# Side-chain swaps in a nanobody against a DUF5611 protein

The target came from a DUF5611 domain-containing protein of a Methanomassiliicoccales archaeon.

Target sequence: MMEYDIKRGHFKNIESDGLKDMLTEFFGGYQEDGDTLIANYGAMIEMRVKVLSKSSLVVETKTDTNVSDDVAMDTIRKFNKFLESATGLNSKQRRDRLSKKAKEGKL

Starting binder, a 117-residue nanobody: QVQLQESGGGLVEAGGSLRLSCLGSGLTDTILFNGWFRQAPGKEREFVASIFGGSGSTNYADSVKGRFTISRDNAKNTVYLQMSSLKPEDTAVYYCAGRTVSLGTVWGQGTQVTVSS

In silico complex, binder last:
Amino acid sequence: MMEYDIKRGHFKNIESDGLKDMLTEFFGGYQEDGDTLIANYGAMIEMRVKVLSKSSLVVETKTDTNVSDDVAMDTIRKFNKFLESATGLNSKQRRDRLSKKAKEGKL
Amino acid sequence: QVQLQESGGGLVEAGGSLRLSCLGSGLTDTILFNGWFRQAPGKEREFVASIFGGSGSTNYADSVKGRFTISRDNAKNTVYLQMSSLKPEDTAVYYCAGRTVSLGTVWGQGTQVTVSS
Repeated sequence: MMEYDIKRGHFKNIESDGLKDMLTEFFGGYQEDGDTLIANYGAMIEMRVKVLSKSSLVVETKTDTNVSDDVAMDTIRKFNKFLESATGLNSKQRRDRLSKKAKEGKL
Repeated sequence: QVQLQESGGGLVEAGGSLRLSCLGSGLTDTILFNGWFRQAPGKEREFVASIFGGSGSTNYADSVKGRFTISRDNAKNTVYLQMSSLKPEDTAVYYCAGRTVSLGTVWGQGTQVTVSS
């Protein structure tokens, strides 16, 4: 389970139907389980995503290693693009924030 | 919480062999492919070898081709680097890495390999 920061001003892009629209765009659809949205794509057997707050998105993934090299790489690329769209932060920015939290003992 | 742990480093004479191990534990996402990297004093971390979890496809830096072999044992959740024909220039801290979907790249803390002449 990973908690991702949402960049200031980006919550408006995922509120209401925004997150559902992104799941459809990036992964082809979603299912609902209460306040959690569920998708699958490529090596990602299940992704569970939930808006925790206006500044935080929680994502849990279950993946299958028994996939082709191209599927593995495409899955990672698609997930990173989805997260950038949903949070407003690219992979480097997400890593930098996570590293800062680890150094401050806030993980 | 370190999810990858290297072992098997040490001091070895030139021409010798070592086998590094990388044990994965406590991960909340699956590693799709693994790599070994190394960092010598005063140098940047450099790629050594990689292996895909599904196909077993491998790739090697030119400097280690024919001497090093990466492998993985899914039952033990462990990745190995068999190093042979070691040279003093192979001296470095060796790092294991695993690429996941949700956690990004997970790194171990490193194991020292020292090759004496």

The site comprised a target helix (D69, A72, M73, T75, I76, F79), strands (M2, Y4, V59 to T61, T63) and loops (M1, A43, M44, D64 to V67). The nanobody met it with its three binding loops, CDR1 to CDR3. Numbering is sequential along each chain and follows no antibody scheme.

All structures and binding effects described here were inferred by computation, not measured. Each trial made one or two swaps in the binder and was compared with the current lead, the best design up to that point.

## Trial 1: D29G+F33I

In CDR1, D29 hydrogen-bonded to target T61 and T63, and F33 rested against target M73. The D29G+F33I mutant was predicted to bind more avidly than the starting design and became the current lead.

Both new residues only grazed the target. Target T63 gained contact with binder L32 while losing a hydrogen bond from binder T30, and binder V101 shifted from target T63 to T75. The loops may have settled more comfortably, but neither swap could be credited alone.

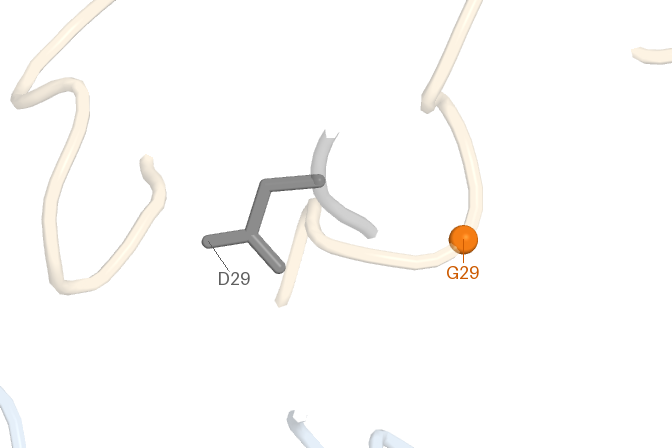
The D29G site, with the old binder laid onto the new pose; close-ups show old side chains in gray, new ones in orange and target residues, when near enough, in blue. Dashes in these pictures mark polar contacts in a single prediction; the text counts only contacts that most of the models share.

## Trial 2: G53S

G53 in CDR2 lay at the edge of contact with target T65. Following G53S, predicted binding was enhanced, and the swap was kept.

Serine touched T65 just as lightly, so the contacts did not explain the gain. It may have steadied the loop, being less flexible than glycine.

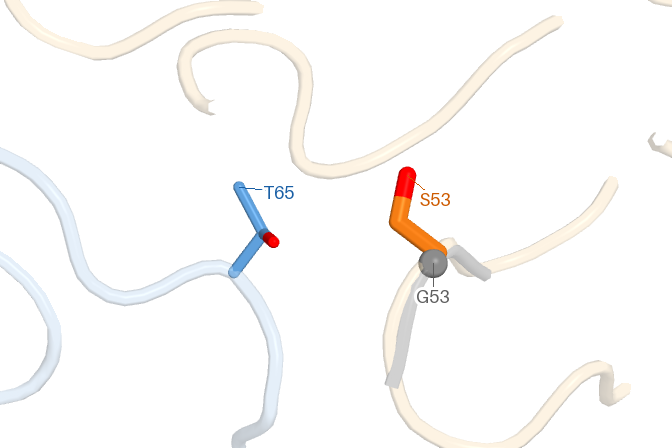
G53S beside target T65.

## Trial 3: F52L+G54D

In CDR2, F52 lay against target D69, A72 and M73, while G54 shared a backbone hydrogen bond with target T65. The modelled complex bearing F52L+G54D was likely far looser than that of the current lead.

No reliable binding pose emerged. Leucine may have covered the helix poorly, or aspartate may have strained a backbone suited to glycine.

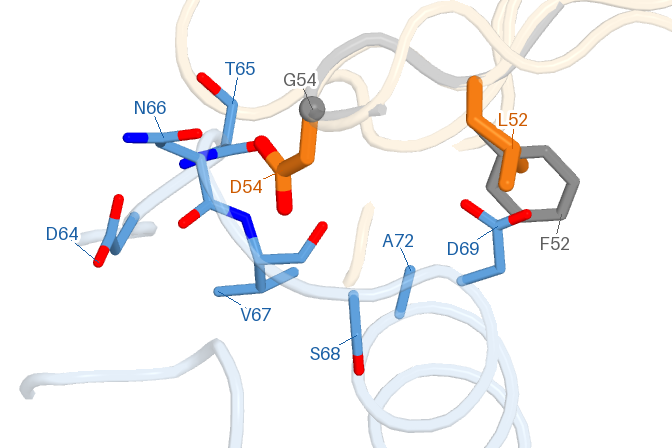
F52L+G54D laid onto the earlier pose, near target D64 to D69 and A72.

## Trial 4: F52M

Here the F52 ring, which spanned target D69, A72 and M73, was replaced on its own. F52M was judged a loss for predicted binding.

Methionine retained only the D69 contact, although binder I33 now reached target M73. A flexible chain probably covered this helical surface less well than a flat ring.

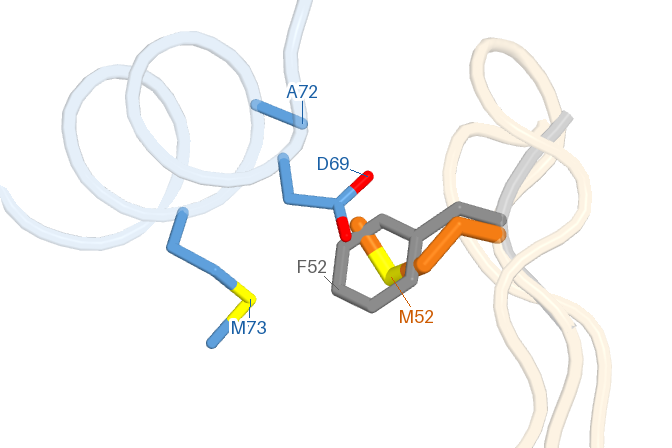
F52M with target D69, A72 and M73.

## Trial 5: I33N+S102P

Binder I33 skimmed target M73 and I76. In CDR3, S102 hydrogen-bonded to target T61 and, through its backbone, to Y4, and it leaned on T61 and F79. The prediction for I33N+S102P was a probable large impairment.

N33 made no lasting contact, and P102 kept only the Y4 bond. Binder V101 moved from target T75 to M44. Lost packing at 102 or added polarity at 33 could have been responsible.

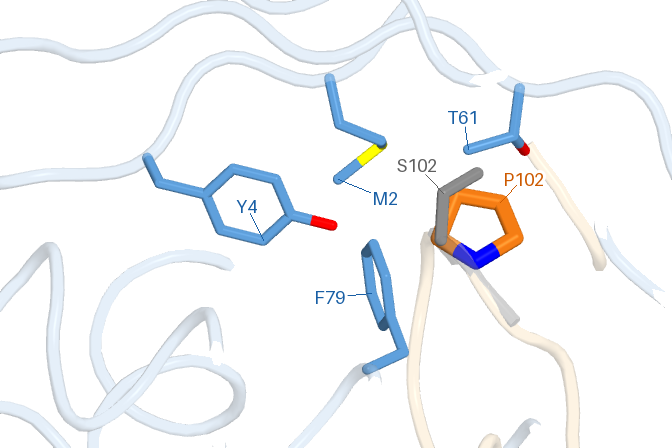
S102P with target M2, Y4, T61 and F79.

## Trial 6: I33M+F52E

Binder I33 lightly touched target M73 and I76, next to the patch under binder F52 (target D69, A72 and M73). The I33M+F52E variant was expected to bind far less tightly than the current lead.

It could not be placed on the target with confidence. A plausible cause was the exchange of a ring for a negative charge beside target D69, though M33 may have contributed.

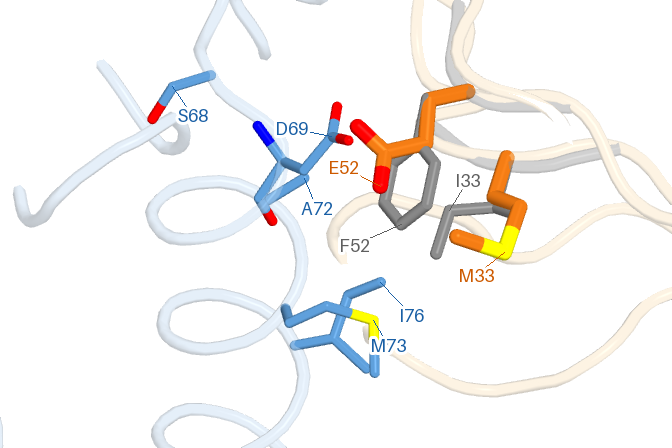
I33M+F52E laid onto the earlier pose, near target D69, A72, M73 and I76.

## Trial 7: L32F+R99V

L32 in CDR1 nestled among target A43, T63, T65, A72 and I76, and R99 in CDR3 lay against I76. The L32F+R99V mutant was predicted to bind less avidly than the current lead.

Both replacements kept the same partners, so the contacts left the loss unexplained.

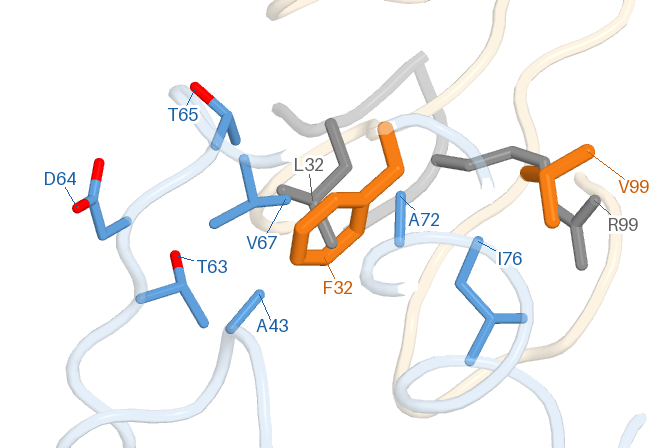
L32F+R99V with target A43, T63, T65, A72 and I76.

## Trial 8: S55D

S55 in CDR2 hydrogen-bonded to target D69. Following S55D, computed binding was sharply reduced.

The aspartate touched target S68 and bonded to the backbone of D69, but it also brought two negative charges together. Their repulsion probably outweighed the new contacts.

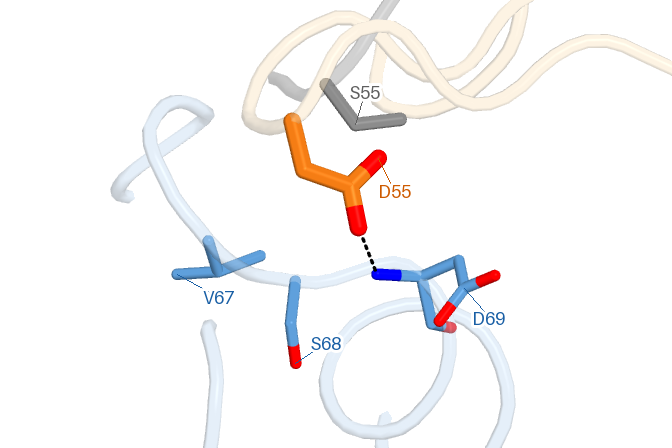
S55D with target V67, S68 and D69.

## Trial 9: G54K+S102D

Binder G54 paired with the backbone of target T65, and binder S102 engaged target Y4, T61 and F79. The modelled complex bearing G54K+S102D was likely much looser than that of the current lead.

K54 traded the T65 bond for a hydrogen bond and packing with target N66, and binder F52 lost target A72. D102 kept serine's contacts. Either a displaced CDR2 or a charge beside the nonpolar target F79 could have caused the loss.

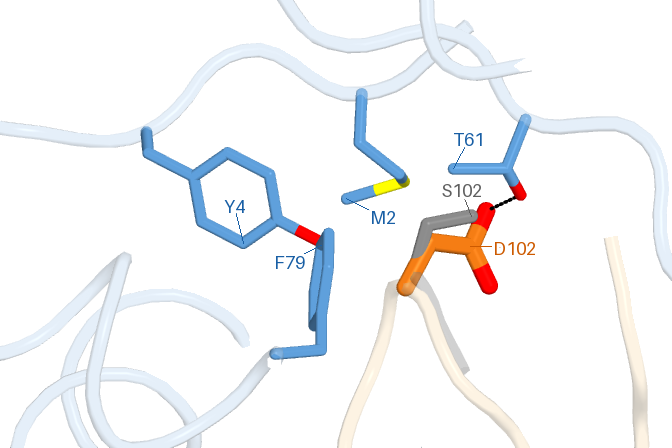
S102D with target M2, Y4, T61 and F79.

## Trial 10: S53G+T100R

Binder S53 only brushed target T65, as T100 in CDR3 did target I76. S53G+T100R amounted to a large loss for predicted binding.

Both contacts stayed faint, and binder T30 even gained packing against target T63 and T65, so the contacts offered no explanation. Undoing trial 2 probably contributed, while arginine's share remained unknown.

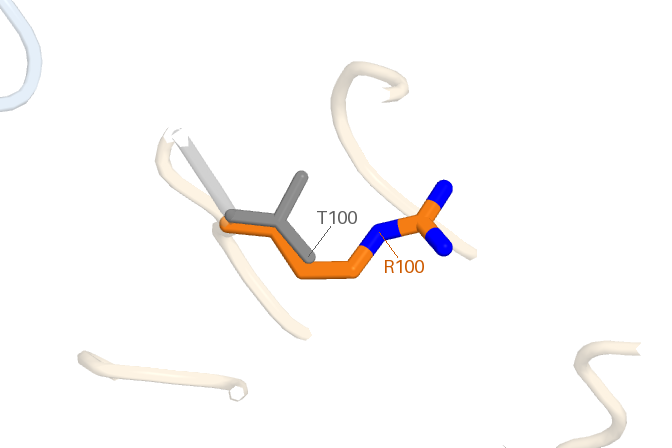
T100R, with no target residue near enough to be drawn.

## Trial 11: I33L+R99M

Binder I33 grazed target M73 and I76, and binder R99 rested on I76. For I33L+R99M, the computed verdict was a probable impairment.

L33 grazed only M73, while M99 lay against both M73 and I76. The added nonpolar contact did not translate into a gain, and the cause was unclear.

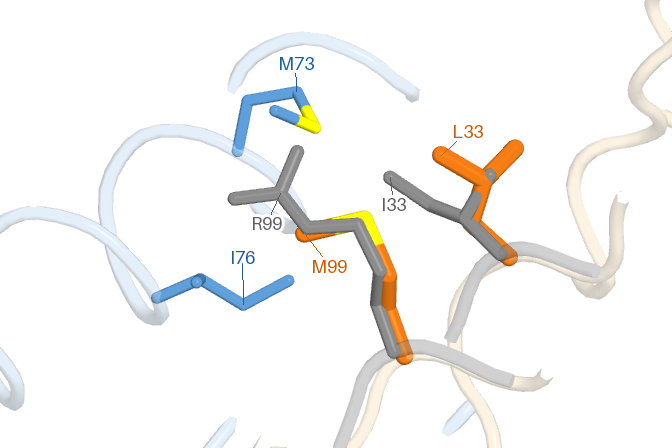
I33L+R99M with target M73 and I76.

## Trial 12: L32N

Binder L32 occupied the patch formed by target A43, T63, T65, A72 and I76. Taken alone, L32N was expected to make binding far weaker than in the current lead.

No dependable pose was found. Asparagine is close to leucine in size but polar, which suggested that hydrophobic packing here anchored the interface.

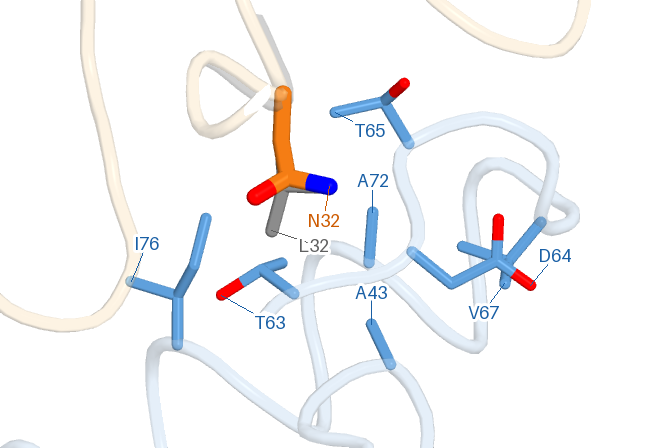
L32N with target A43, T63, T65, A72 and I76.

## Trial 13: S102L+L103W

In CDR3, S102 bonded to target Y4 and T61 and touched F79, while L103 lay against target M2. The S102L+L103W mutant was predicted to bind more avidly than the current lead and replaced it.

L102 gave up the T61 hydrogen bond and the F79 contact, but kept the backbone bond to Y4 and spread across target M1, M2, Y4, V59 and T61. W103 covered target M1 and M2, and binder V101 moved from target T75 to M44. Burying more nonpolar surface probably repaid the lost bond.

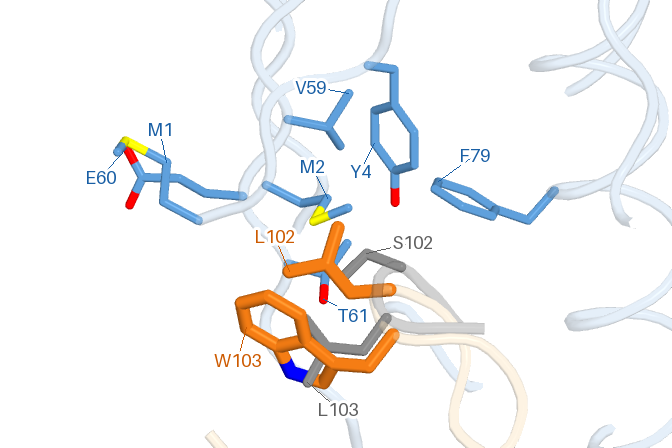
S102L+L103W with target M1, M2, Y4, V59, T61 and F79.

## Trial 14: L32Q+S53V

Binder L32 sat among target A43, T63, T65, A72 and I76, and binder S53 skimmed T65. Following L32Q+S53V, predicted binding was greatly reduced.

The nanobody adopted a different pose, with Q32 against target L98 and V53 against target R95. As with L32N, a polar amide may have released the anchor, although valine's effect was not separated.

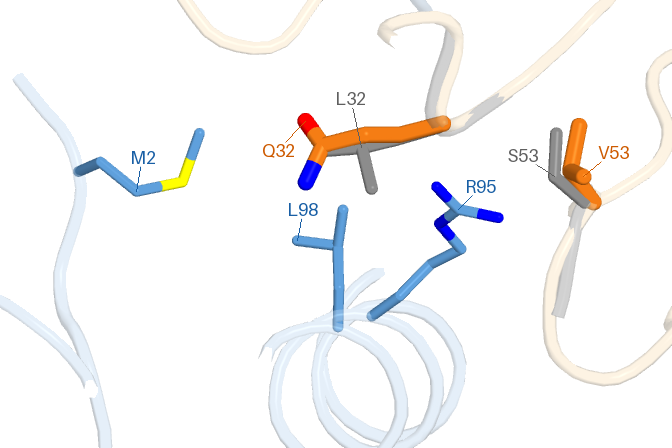
L32Q+S53V near target M2, R95 and L98, with the old binder laid onto the new pose.

## Trial 15: L102S

Binder L102 contacted target M1, M2, Y4, V59 and T61, and this swap restored serine while leaving W103 in place. The modelled complex bearing L102S was likely looser than that of the current lead.

Serine recovered the T61 hydrogen bond and the F79 contact but lost the broader packing. This isolated a benefit of leucine, probably hydrophobic, without establishing whether W103 also helped.

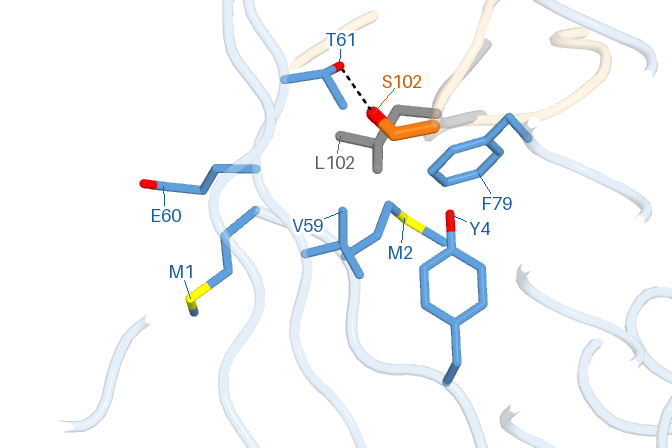
L102S with target M1, M2, Y4, V59, T61 and F79.

## Trial 16: S55R+S57Y

In CDR2, S55 and S57 both hydrogen-bonded to target D69. S55R+S57Y was judged a heavy loss for predicted binding.

R55 lay against target S68 and Y57 against D69, and both hydrogen bonds were gone. Arginine formed no salt bridge despite its complementary charge. Short hydroxyl side chains apparently suited the geometry better.

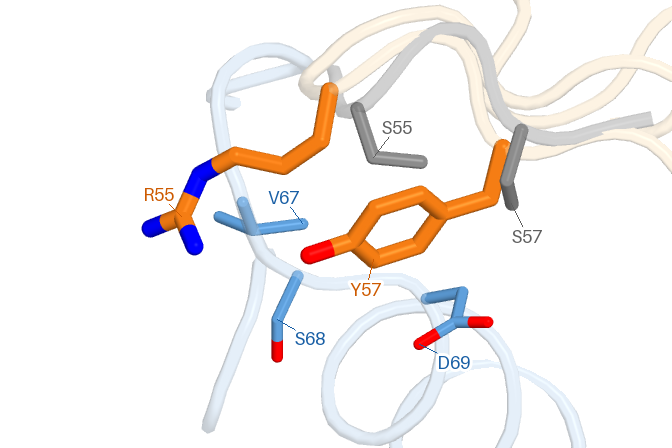
S55R+S57Y with target V67, S68 and D69.

## Trial 17: G29S+L32I

Binder G29 brushed target T63 and T65, while binder L32 pressed against both, along with target A43, A72 and I76. The prediction for G29S+L32I was a probable impairment.

S29 brushed only T65, and I32 lost A43 and T65. Isoleucine branches nearer the backbone and may have filled the patch less well, though S29 could also have mattered.

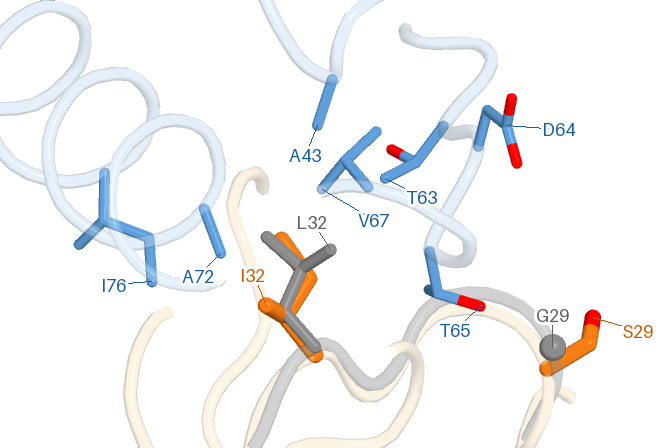
G29S+L32I with target A43, T63, T65, A72 and I76.

## The resulting design

The best design came from trial 13 and carried D29G+F33I+G53S+S102L+L103W. It was predicted to bind far better than the start, with a confidently modelled interface.

Final sequence: QVQLQESGGGLVEAGGSLRLSCLGSGLTGTILINGWFRQAPGKEREFVASIFSGSGSTNYADSVKGRFTISRDNAKNTVYLQMSSLKPEDTAVYYCAGRTVLWGTVWGQGTQVTVSS

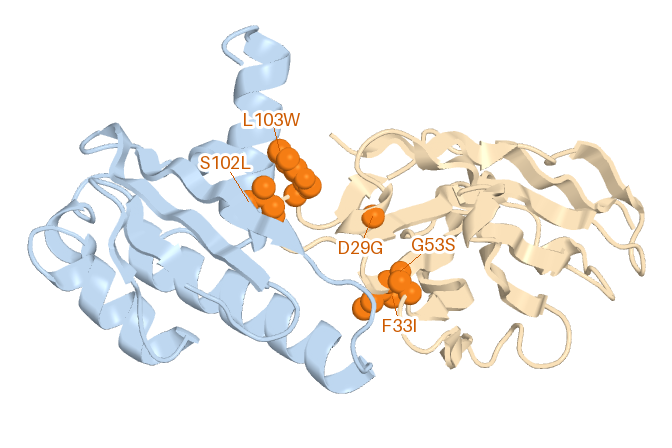
The whole final complex, with the target in pale blue, the binder in pale orange and side chains that differ from the start as orange spheres.

## What this target wants from a binder

The predictions favored three nonpolar contacts: binder L32 among target A43, T63, T65, A72 and I76; the ring of binder F52 on the helix at target D69, A72 and M73; and binder L102 across the strands, accompanied by W103 at target M1 and M2. Binder R99 and V101 added packing against target I76 and against M44 and F79, respectively.

Around these, the predictions favored small residues in CDR2: serines at 55 and 57 to bond with target D69, serine over glycine at 53, and glycine at 54, whose backbone paired with target T65. Binder G29 and I33 were favored as a pair.

They argued against polar residues at binder position 32, loss of the ring at 52, negative charge near target D69, and bulky replacements for the serine pair. Charged residues at 54 also fared poorly, although they were tried only alongside other swaps.